# Fitting a nanobody to a bacterial carrier domain

A greasy patch bordered by charges poses a twofold problem. A binder must cover the hydrocarbon side chains closely enough to exclude water, yet leave the nearby polar groups with either water or a new partner. Our target, a bacterial carrier domain-containing protein, offers just such a site to a 124-residue nanobody (VHH).

Target sequence: MQNAETANSELFKDVVQLIVEAVNLRGVDASTLTPETSLREGGLELDSIDILEIVVTIEHRYGVKIANAEDGKKHFRNLGSIAEFVRQHRVQP

Starting nanobody: QVQLQQSGGGLVQAGGSLRLSCAASGRTSSISAIGWFRQAPGKEREFVGGIELESGGTTYADSVRGRFTISRDDAKATVYLQMNSLKPEDTAVYYCATHAMNVDDDGIPLSVIWGQGTQVTVSS

Computed backbone of the complex, before any changes:
Amino acid sequence: MQNAETANSELFKDVVQLIVEAVNLRGVDASTLTPETSLREGGLELDSIDILEIVVTIEHRYGVKIANAEDGKKHFRNLGSIAEFVRQHRVQP
Amino acid sequence: QVQLQQSGGGLVQAGGSLRLSCAASGRTSSISAIGWFRQAPGKEREFVGGIELESGGTTYADSVRGRFTISRDDAKATVYLQMNSLKPEDTAVYYCATHAMNVDDDGIPLSVIWGQGTQVTVSS
Repeated sequence: MQNAETANSELFKDVVQLIVEAVNLRGVDASTLTPETSLREGGLELDSIDILEIVVTIEHRYGVKIANAEDGKKHFRNLGSIAEFVRQHRVQP
Repeated sequence: QVQLQQSGGGLVQAGGSLRLSCAASGRTSSISAIGWFRQAPGKEREFVGGIELESGGTTYADSVRGRFTISRDDAKATVYLQMNSLKPEDTAVYYCATHAMNVDDDGIPLSVIWGQGTQVTVSS
């Protein structure tokens, strides 16, 4: 986390902006979102269509693949875990 | 596991209509939404619309709102994309997609399952 914090600050912002744009979040200022923000209950409260759109967009934009249930649960808990997943697996900037 | 089989598509004149089908098989009780996406030559894949299977709620991209309608036949485990007032700009390969959720999950999406793609070509 610490070594990734400085290098990941640009990536985190990119990922957040991509998510906000993909699901057209009304009234949400991307700068107020944090790595701890959940996609579902207690956070952005996105529905199943939103989540599908986000996963598809992330996989396409960065060339990553969510291969199984464990990866999805582990990496899509919050915005920070999504960004870290992208950092570790991306094949496209 | 879930499989998605697409049908429909083809060549149509501008202003015409087409209906695409996306038939789900396998563990269909594990899917919560079906989304439609399209990819035109030289462009990135884009969201077209989707349906949340429990509620029947639908969402559409602005570029197709009012022209495309998503519906379903639960008995056939099939979702349809009715495309009306087609424009040359709608030319693309259309894909349906879903993500599977396990009963034990906290609602976090897993892997995306894609249909095989259906070409839609709209001539002027």

Numbering runs sequentially along each chain and follows no antibody scheme. All structures and verdicts here come from computation, and none from the bench.

The target presents a helical face bearing Ser48, Ile49, Ile51, Leu52, Val55 and Val56, beside loops that carry Arg40, Asp47, Asn68, Lys73, Lys74 and Phe76. The binder's framework residues Phe37, Phe47 and Trp114 rest on the helical face, while its third hypervariable loop, CDR3, reaches both helix and loops. Replacements are always in the binder, and each design is made from the best design so far and compared with it.

## Gly50Ser and Ile108Leu

This pair is predicted to be severely damaging, leaving no reliable binding geometry. The binder's Gly50, in CDR2, only grazes target Ile49, while Ile108, in CDR3, lies against target Lys73 and Phe76. Serine adds a side chain where there was none, and leucine moves a branch point. Either could spoil the fit.

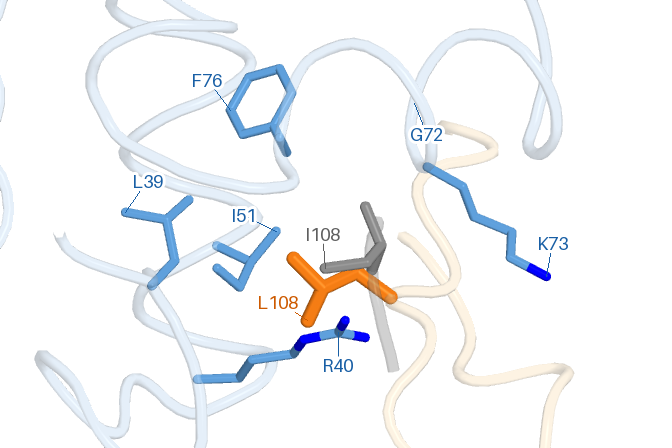
Ile108Leu near target Arg40, Lys73 and Phe76, with the old side chain gray, the new one orange and target residues blue. These views use one predicted model apiece and draw its polar contacts as dashes; the discussion ignores those that don't recur across predictions.

## Gly50Trp, Glu52Leu, Gly107Ala and Ile108Val

The combination is computed to be strongly unfavorable. Removing the binder's Glu52 should relieve repulsion from target Asp47, but no dependable complex emerges to show it. Tryptophan may crowd target Ile49, and alanine may strain the CDR3 backbone where Gly107 hydrogen-bonds to target Arg40.

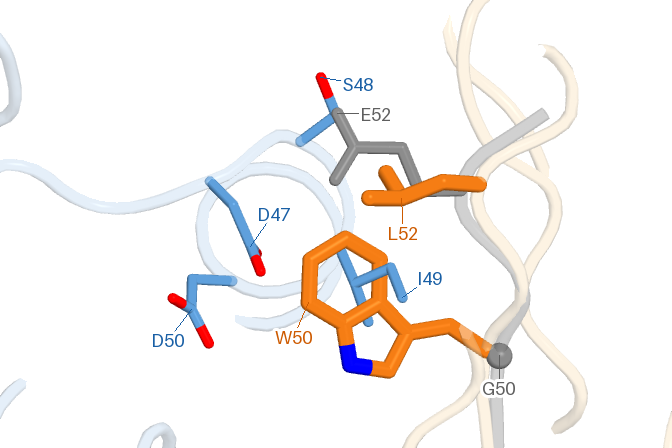
Glu52Leu and Gly50Trp, laid onto the earlier pose, near target Asp47 and Ile49.

## Ala33Trp, Asn102His, Asp104Asn and Val112Ala

Here the replacements are predicted to be very damaging, and the binder's placement becomes uncertain. Its Ala33, in CDR1, touches target Ser48 and Ile49, where tryptophan may not fit. Shortening Val112 withdraws hydrocarbon from target Leu52, Val55 and Val56. The other two positions have no steady contact to lose.

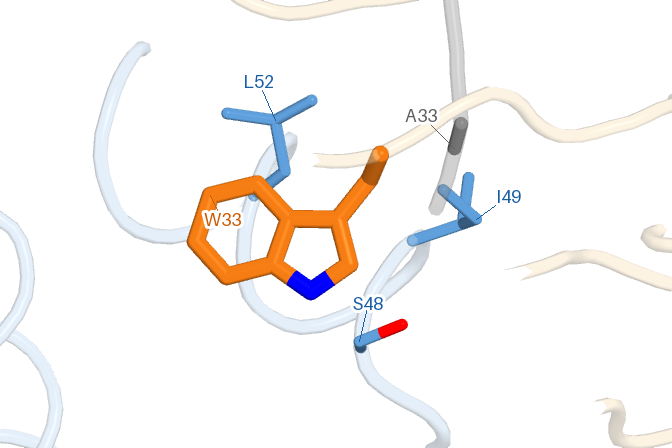
Ala33Trp beside target Ser48, Ile49 and Leu52.

## Gly50Tyr, Ile108Leu and Leu110Ser

These three are computed to be highly unfavorable, with no trustworthy arrangement of the chains. Serine gives up the nonpolar surface that the binder's Leu110 sets against target Ala69. Changes at binder positions 50 and 108 again travel together, so their effects cannot be separated.

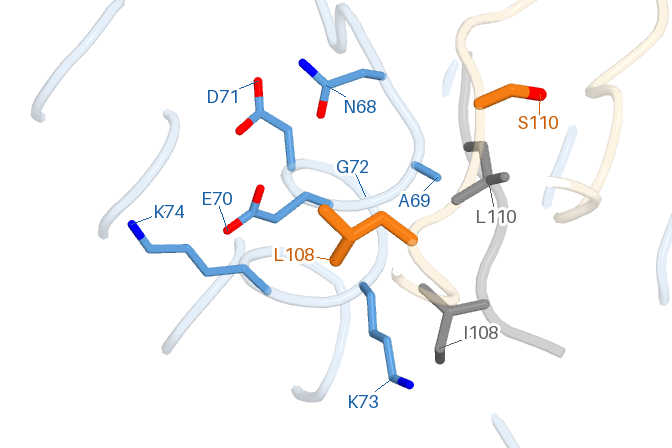
Ile108Leu and Leu110Ser, laid onto the earlier pose, near target Ala69 and Lys73.

## Ala33Val, Gly50Asn, Gly107Leu and Leu110Val

This set is predicted to be severely damaging, and the complex is poorly defined. The binder gains bulk at positions 33 and 50, both near target Ile49, and loses the flexible glycine near target Arg40. Crowding is plausible, but the result says little about Leu110Val alone.

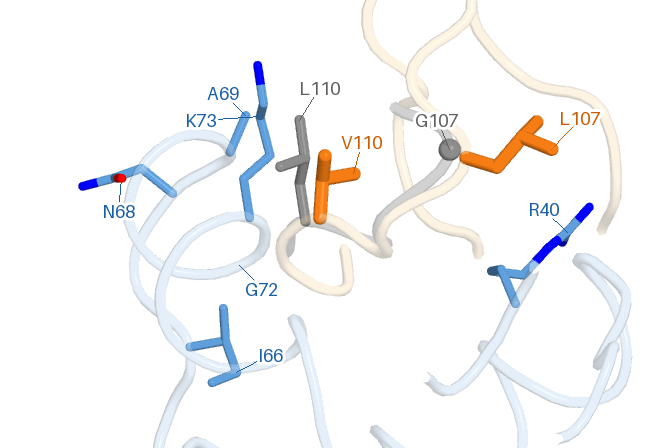
Leu110Val and Gly107Leu near target Arg40, Ala69 and Lys73.

## Ala97Trp and Asp105Gly

Together these are computed to be strongly unfavorable, yielding no credible docking. The binder's Ala97, at the base of CDR3, just reaches target Leu52, and a slight contact need not mean room for an indole ring. Asp105 has no steady partner, although glycine there could loosen the loop.

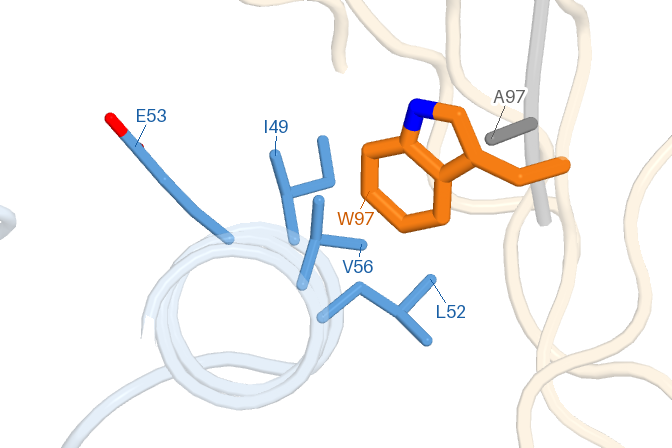
Ala97Trp near target Ile49, Leu52 and Val56.

## Gly35Leu, Thr98Lys and Val112Lys

The design is predicted to be very damaging to the interface, whose geometry becomes unreliable. The binder's Gly35, in CDR1, and Thr98 skim target Leu52, while Val112 covers target Leu52, Val55 and Val56. Lysine here probably brings charge to a surface that cannot compensate for lost water, and leucine adds bulk.

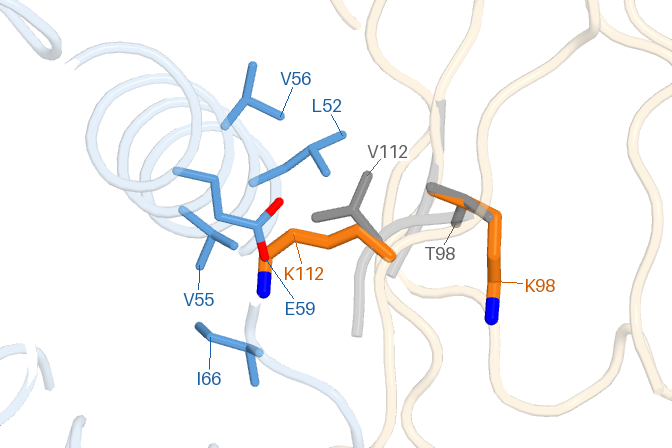
Val112Lys and Thr98Lys, laid onto the earlier pose, near target Leu52, Val55 and Val56.

## Ile34Val and His99Phe

This pair is computed to be unfavorable. The binder's His99, in CDR3, hydrogen-bonds to the backbone of target Ser48 and touches Leu52. Phenylalanine meets target Ser48, Ile51 and Leu52 but cannot make that bond, and binder Ser32 also loses its bond to Ser48. A new salt bridge from binder Asp105 to target Lys73 apparently does not compensate. Binder position 34 remains marginal to the interface.

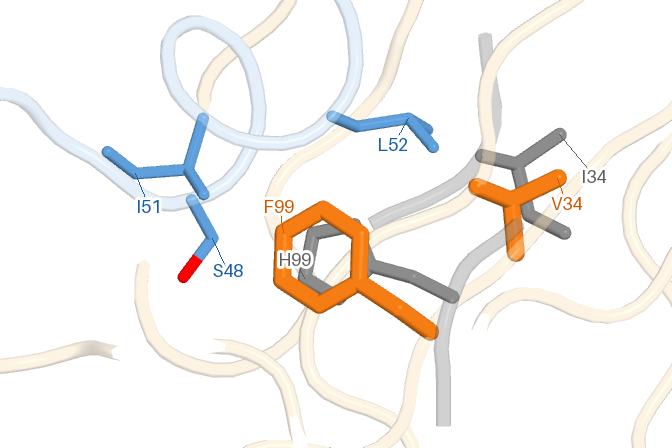
His99Phe and Ile34Val near target Ser48, Ile51 and Leu52.

## Ala97Pro, Asp104Ser, Pro109Val and Ser111Thr

These four are predicted to be damaging. The binder's Pro97 now meets target Leu52, and Thr111 hydrogen-bonds to the backbone of target Ala67, while Ser104 finds no steady partner. However, binder position 109 leaves target Ile51 and Val55 for Gly72 and Lys73, and framework Phe37 loses target Leu52. Reduced cover of the helix may outweigh the gains.

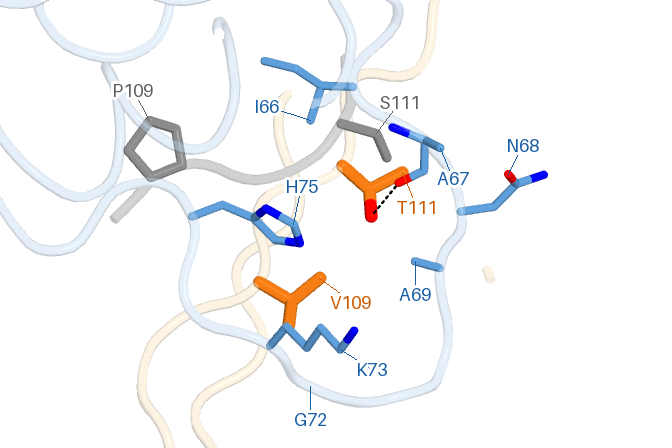
Pro109Val and Ser111Thr near target Ala67, Gly72 and Lys73, with the old binder laid onto the new pose.

## Gly35Asn and Glu52Tyr

The two are computed to be highly unfavorable, and the chains find no convincing fit. Tyrosine removes the binder's negative charge near target Asp47, but asparagine places a polar amide close to target Leu52, where glycine may be leaving necessary space.

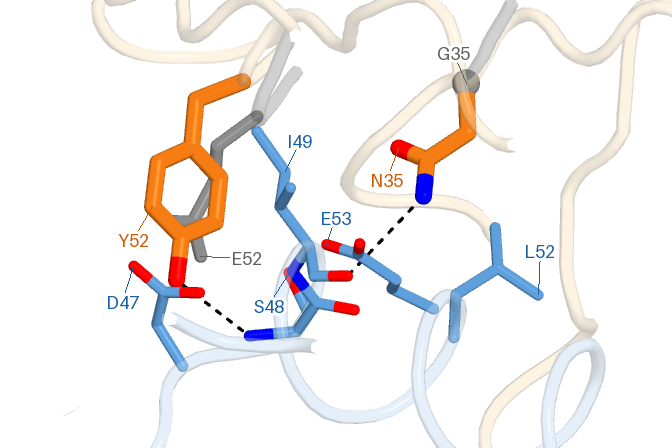
Glu52Tyr and Gly35Asn near target Asp47, Ile49 and Leu52.

## Gly35Arg, Thr59Ile and His99Asp

This trio is predicted to be severely damaging, with no well-defined complex. Binder positions 35 and 99 both adjoin target Leu52, so two charges may face burial against hydrocarbon. Thr59, in CDR2, only brushes target Ile49. The starting nanobody remains the best design so far.

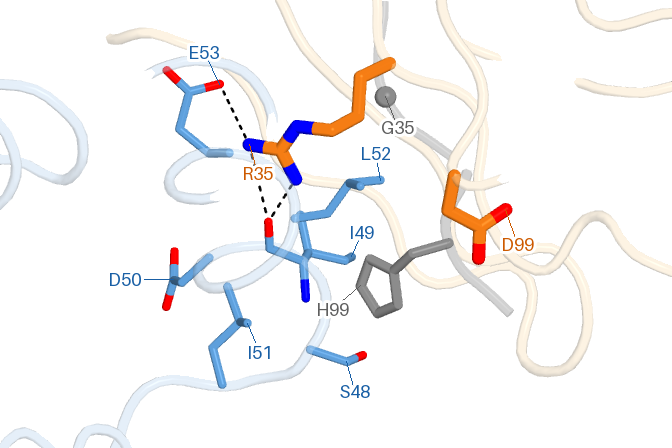
His99Asp and Gly35Arg near target Ser48, Ile51 and Leu52.

## Ile34Val and His99Ile

This pair is predicted to be advantageous and gives the best design so far. The binder's Ile99 trades histidine's hydrogen bond to target Ser48 for nonpolar contact spanning Ile51, Leu52 and Val55. Binder Val34 still only grazes target Leu52, and Glu44 loses target His60.

Since Ile34Val also accompanies His99Phe, that comparison isolates isoleucine as preferable to phenylalanine in this setting. Its branched shape may nest better among the target's aliphatic side chains.

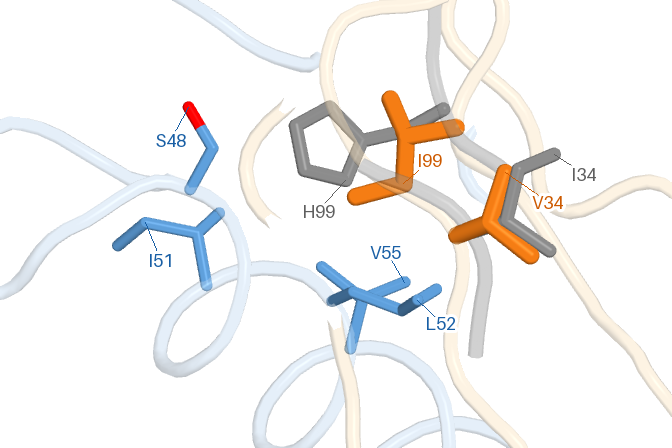
His99Ile and Ile34Val near target Ile51, Leu52 and Val55.

## Ser32Asp, Pro109Ala and Leu110Val

These three are computed to be favorable, and all are carried forward. The binder's Pro109, by now scarcely reaching target Ala69, becomes an alanine against target Lys74. Binder position 110 leaves target Ala69 and Gly72 to touch Phe76 and make a backbone-to-backbone hydrogen bond with Asn68, which binder Ser111 also bonds. Removing proline may let CDR3 resettle, though no replacement is tested alone. Binder position 32 only brushes target Ser48, before and after.

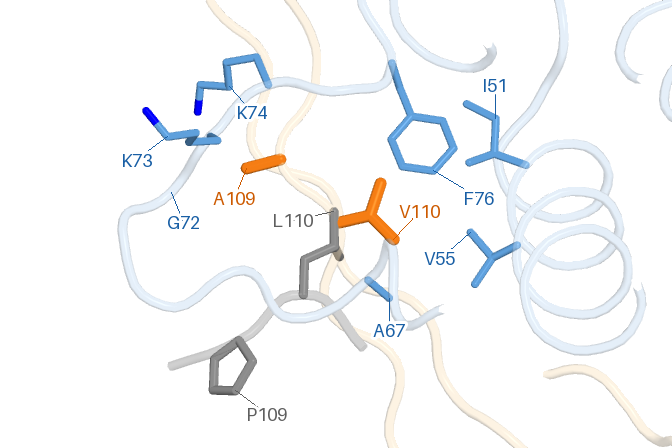
Leu110Val and Pro109Ala near target Gly72, Lys74 and Phe76.

## Ile99Phe, Ala100Phe, Ala109Asp and Val110Pro

This set is predicted to be tolerated, with no clear change, and is not kept. The binder's Phe99 meets the same target residues as Ile99, and Phe100 makes no steady contact. Binder Asp109 bonds to the backbone of target Lys74, and Pro110 touches target Val55 and Phe76. Yet binder positions 110, 111 and 112 lose their hydrogen bonds to target Asn68; proline, notably, has no backbone NH to donate. Gains and losses may cancel.

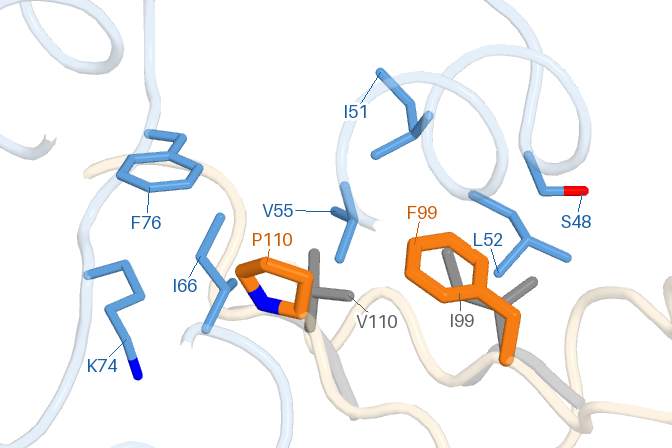
Val110Pro and Ile99Phe near target Ile51, Leu52, Val55 and Phe76.

## Ala33Gly, Asp106Thr, Ser111Tyr and Val112Ile

These four are computed to be favorable and form the new best design so far. The binder's Ile112 keeps valine's contacts with target Leu52 and Ala67 and its backbone bond to Asn68, while also reaching Val55. Binder Val110 shifts from target Phe76 to Val55.

Binder Gly33 eases away from target Ser48 as the Asp32 backbone gains a bond to it. Tyr111 forfeits serine's bond to target Asn68, and Thr106 stays peripheral. Fuller cover of the helix is a reasonable explanation, but the credit belongs to the set.

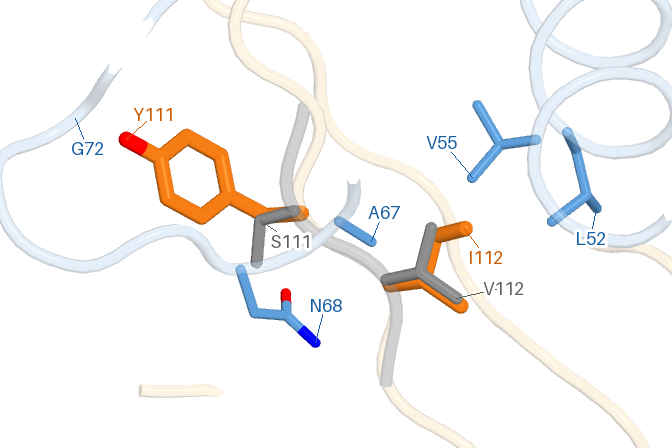
Val112Ile and Ser111Tyr near target Leu52, Val55 and Asn68.

## Gly35Trp, Asn102Tyr and Gly107Gln

The combination is predicted to be very damaging, and the binding geometry becomes uncertain. All three binder residues start with only glancing contacts: Gly35 with target Ile49 and Leu52, and the others around target Lys74. Such contacts do not explain the result, though the larger side chains may lack room.

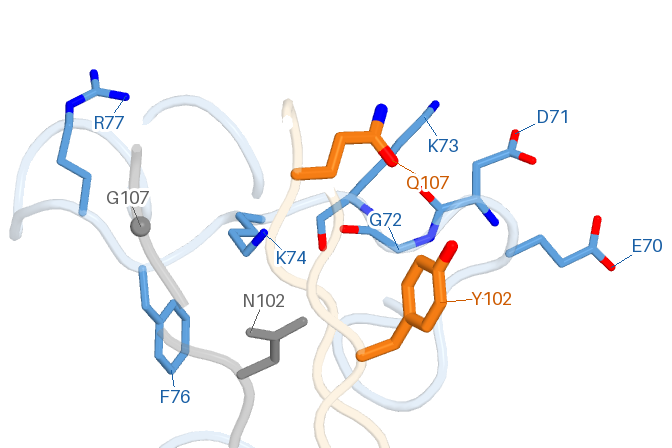
Gly107Gln and Asn102Tyr, laid onto the earlier pose, near target Lys74, Phe76 and Arg77.

## Gly35Glu, Ile99Val and Ile108Leu

These are computed to be strongly unfavorable, leaving no dependable complex. Glutamate brings charge toward target Ile49 and Leu52, and valine trims the binder side chain covering target Ile51 and Leu52. Leucine alters binder Ile108, which now leans on target Arg40 and bonds to the backbone of target His75. Any could contribute.

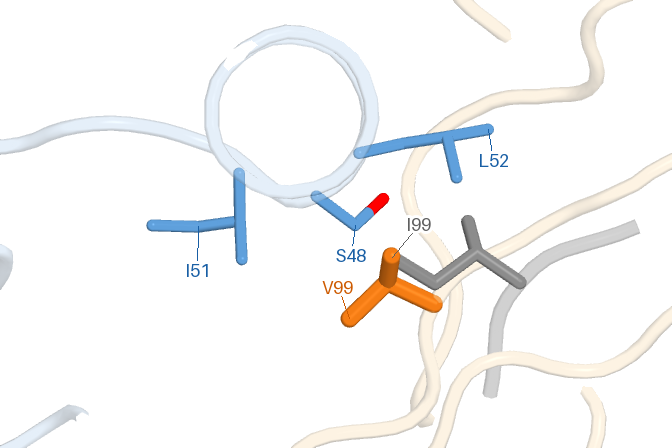
Ile99Val beside target Ser48, Ile51 and Leu52.

## Gly50Thr, Glu52Ile, Ile108Leu and Tyr111Arg

This set is predicted to be severely damaging, without a reliable placement. Removing the charge near target Asp47 again coincides with filling a binder glycine position, here beside target Ile49. Binder Ile108 also changes, and arginine replaces a tyrosine that only skims target Asn68 and Gly72, so the cause stays unresolved.

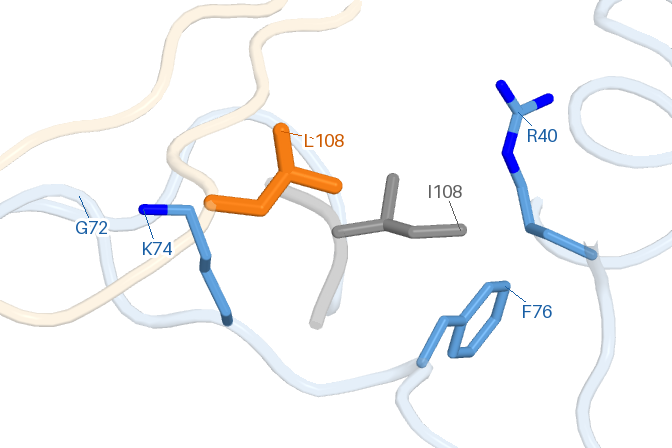
Ile108Leu, laid onto the earlier pose, near target Arg40, Lys74 and Phe76.

## What this target asks of a binder

The best design overall carries Ser32Asp, Ala33Gly, Ile34Val, His99Ile, Asp106Thr, Pro109Ala, Leu110Val, Ser111Tyr and Val112Ile. It is computed to be far more favorable than the start, with a confidently modelled interface.

Final nanobody: QVQLQQSGGGLVQAGGSLRLSCAASGRTSSIDGVGWFRQAPGKEREFVGGIELESGGTTYADSVRGRFTISRDDAKATVYLQMNSLKPEDTAVYYCATIAMNVDDTGIAVYIIWGQGTQVTVSS

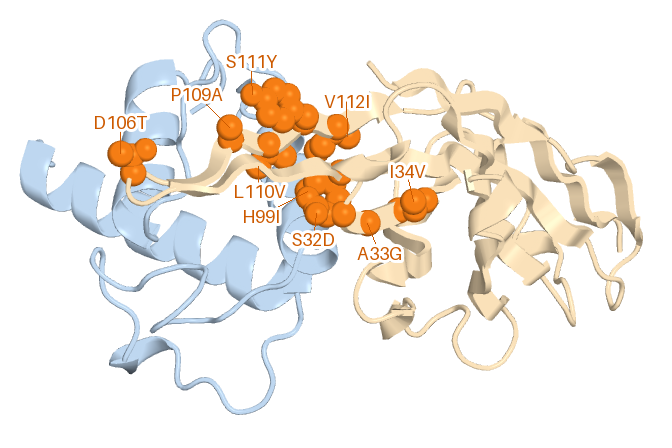
The final complex, with the target pale blue, the binder pale orange and side chains that differ from the start as orange spheres.

The predictions favor nonpolar cover of the target's helical face. Binder Ile99, Met101, Val110 and Ile112 supply aliphatic surface over target Ile51, Leu52 and Val55, while framework Phe37, Phe47 and Trp114 extend the cover to target Ile49 and Val56.

Around that core, they favor backbone hydrogen bonds: binder Asp32 to target Ser48, Ile108 to target His75, and Val110 and Ile112 to target Asn68. At the rim, binder Asp104 forms a salt bridge with target Lys74.

The predictions argue against charge facing target Leu52 and against bulky residues at binder positions 33 and 97. They also favor keeping binder Gly35, Gly50, Gly107 and Ile108, since every design altering one fares far worse, though always alongside other replacements. Whether relieving the repulsion between binder Glu52 and target Asp47 would help remains open.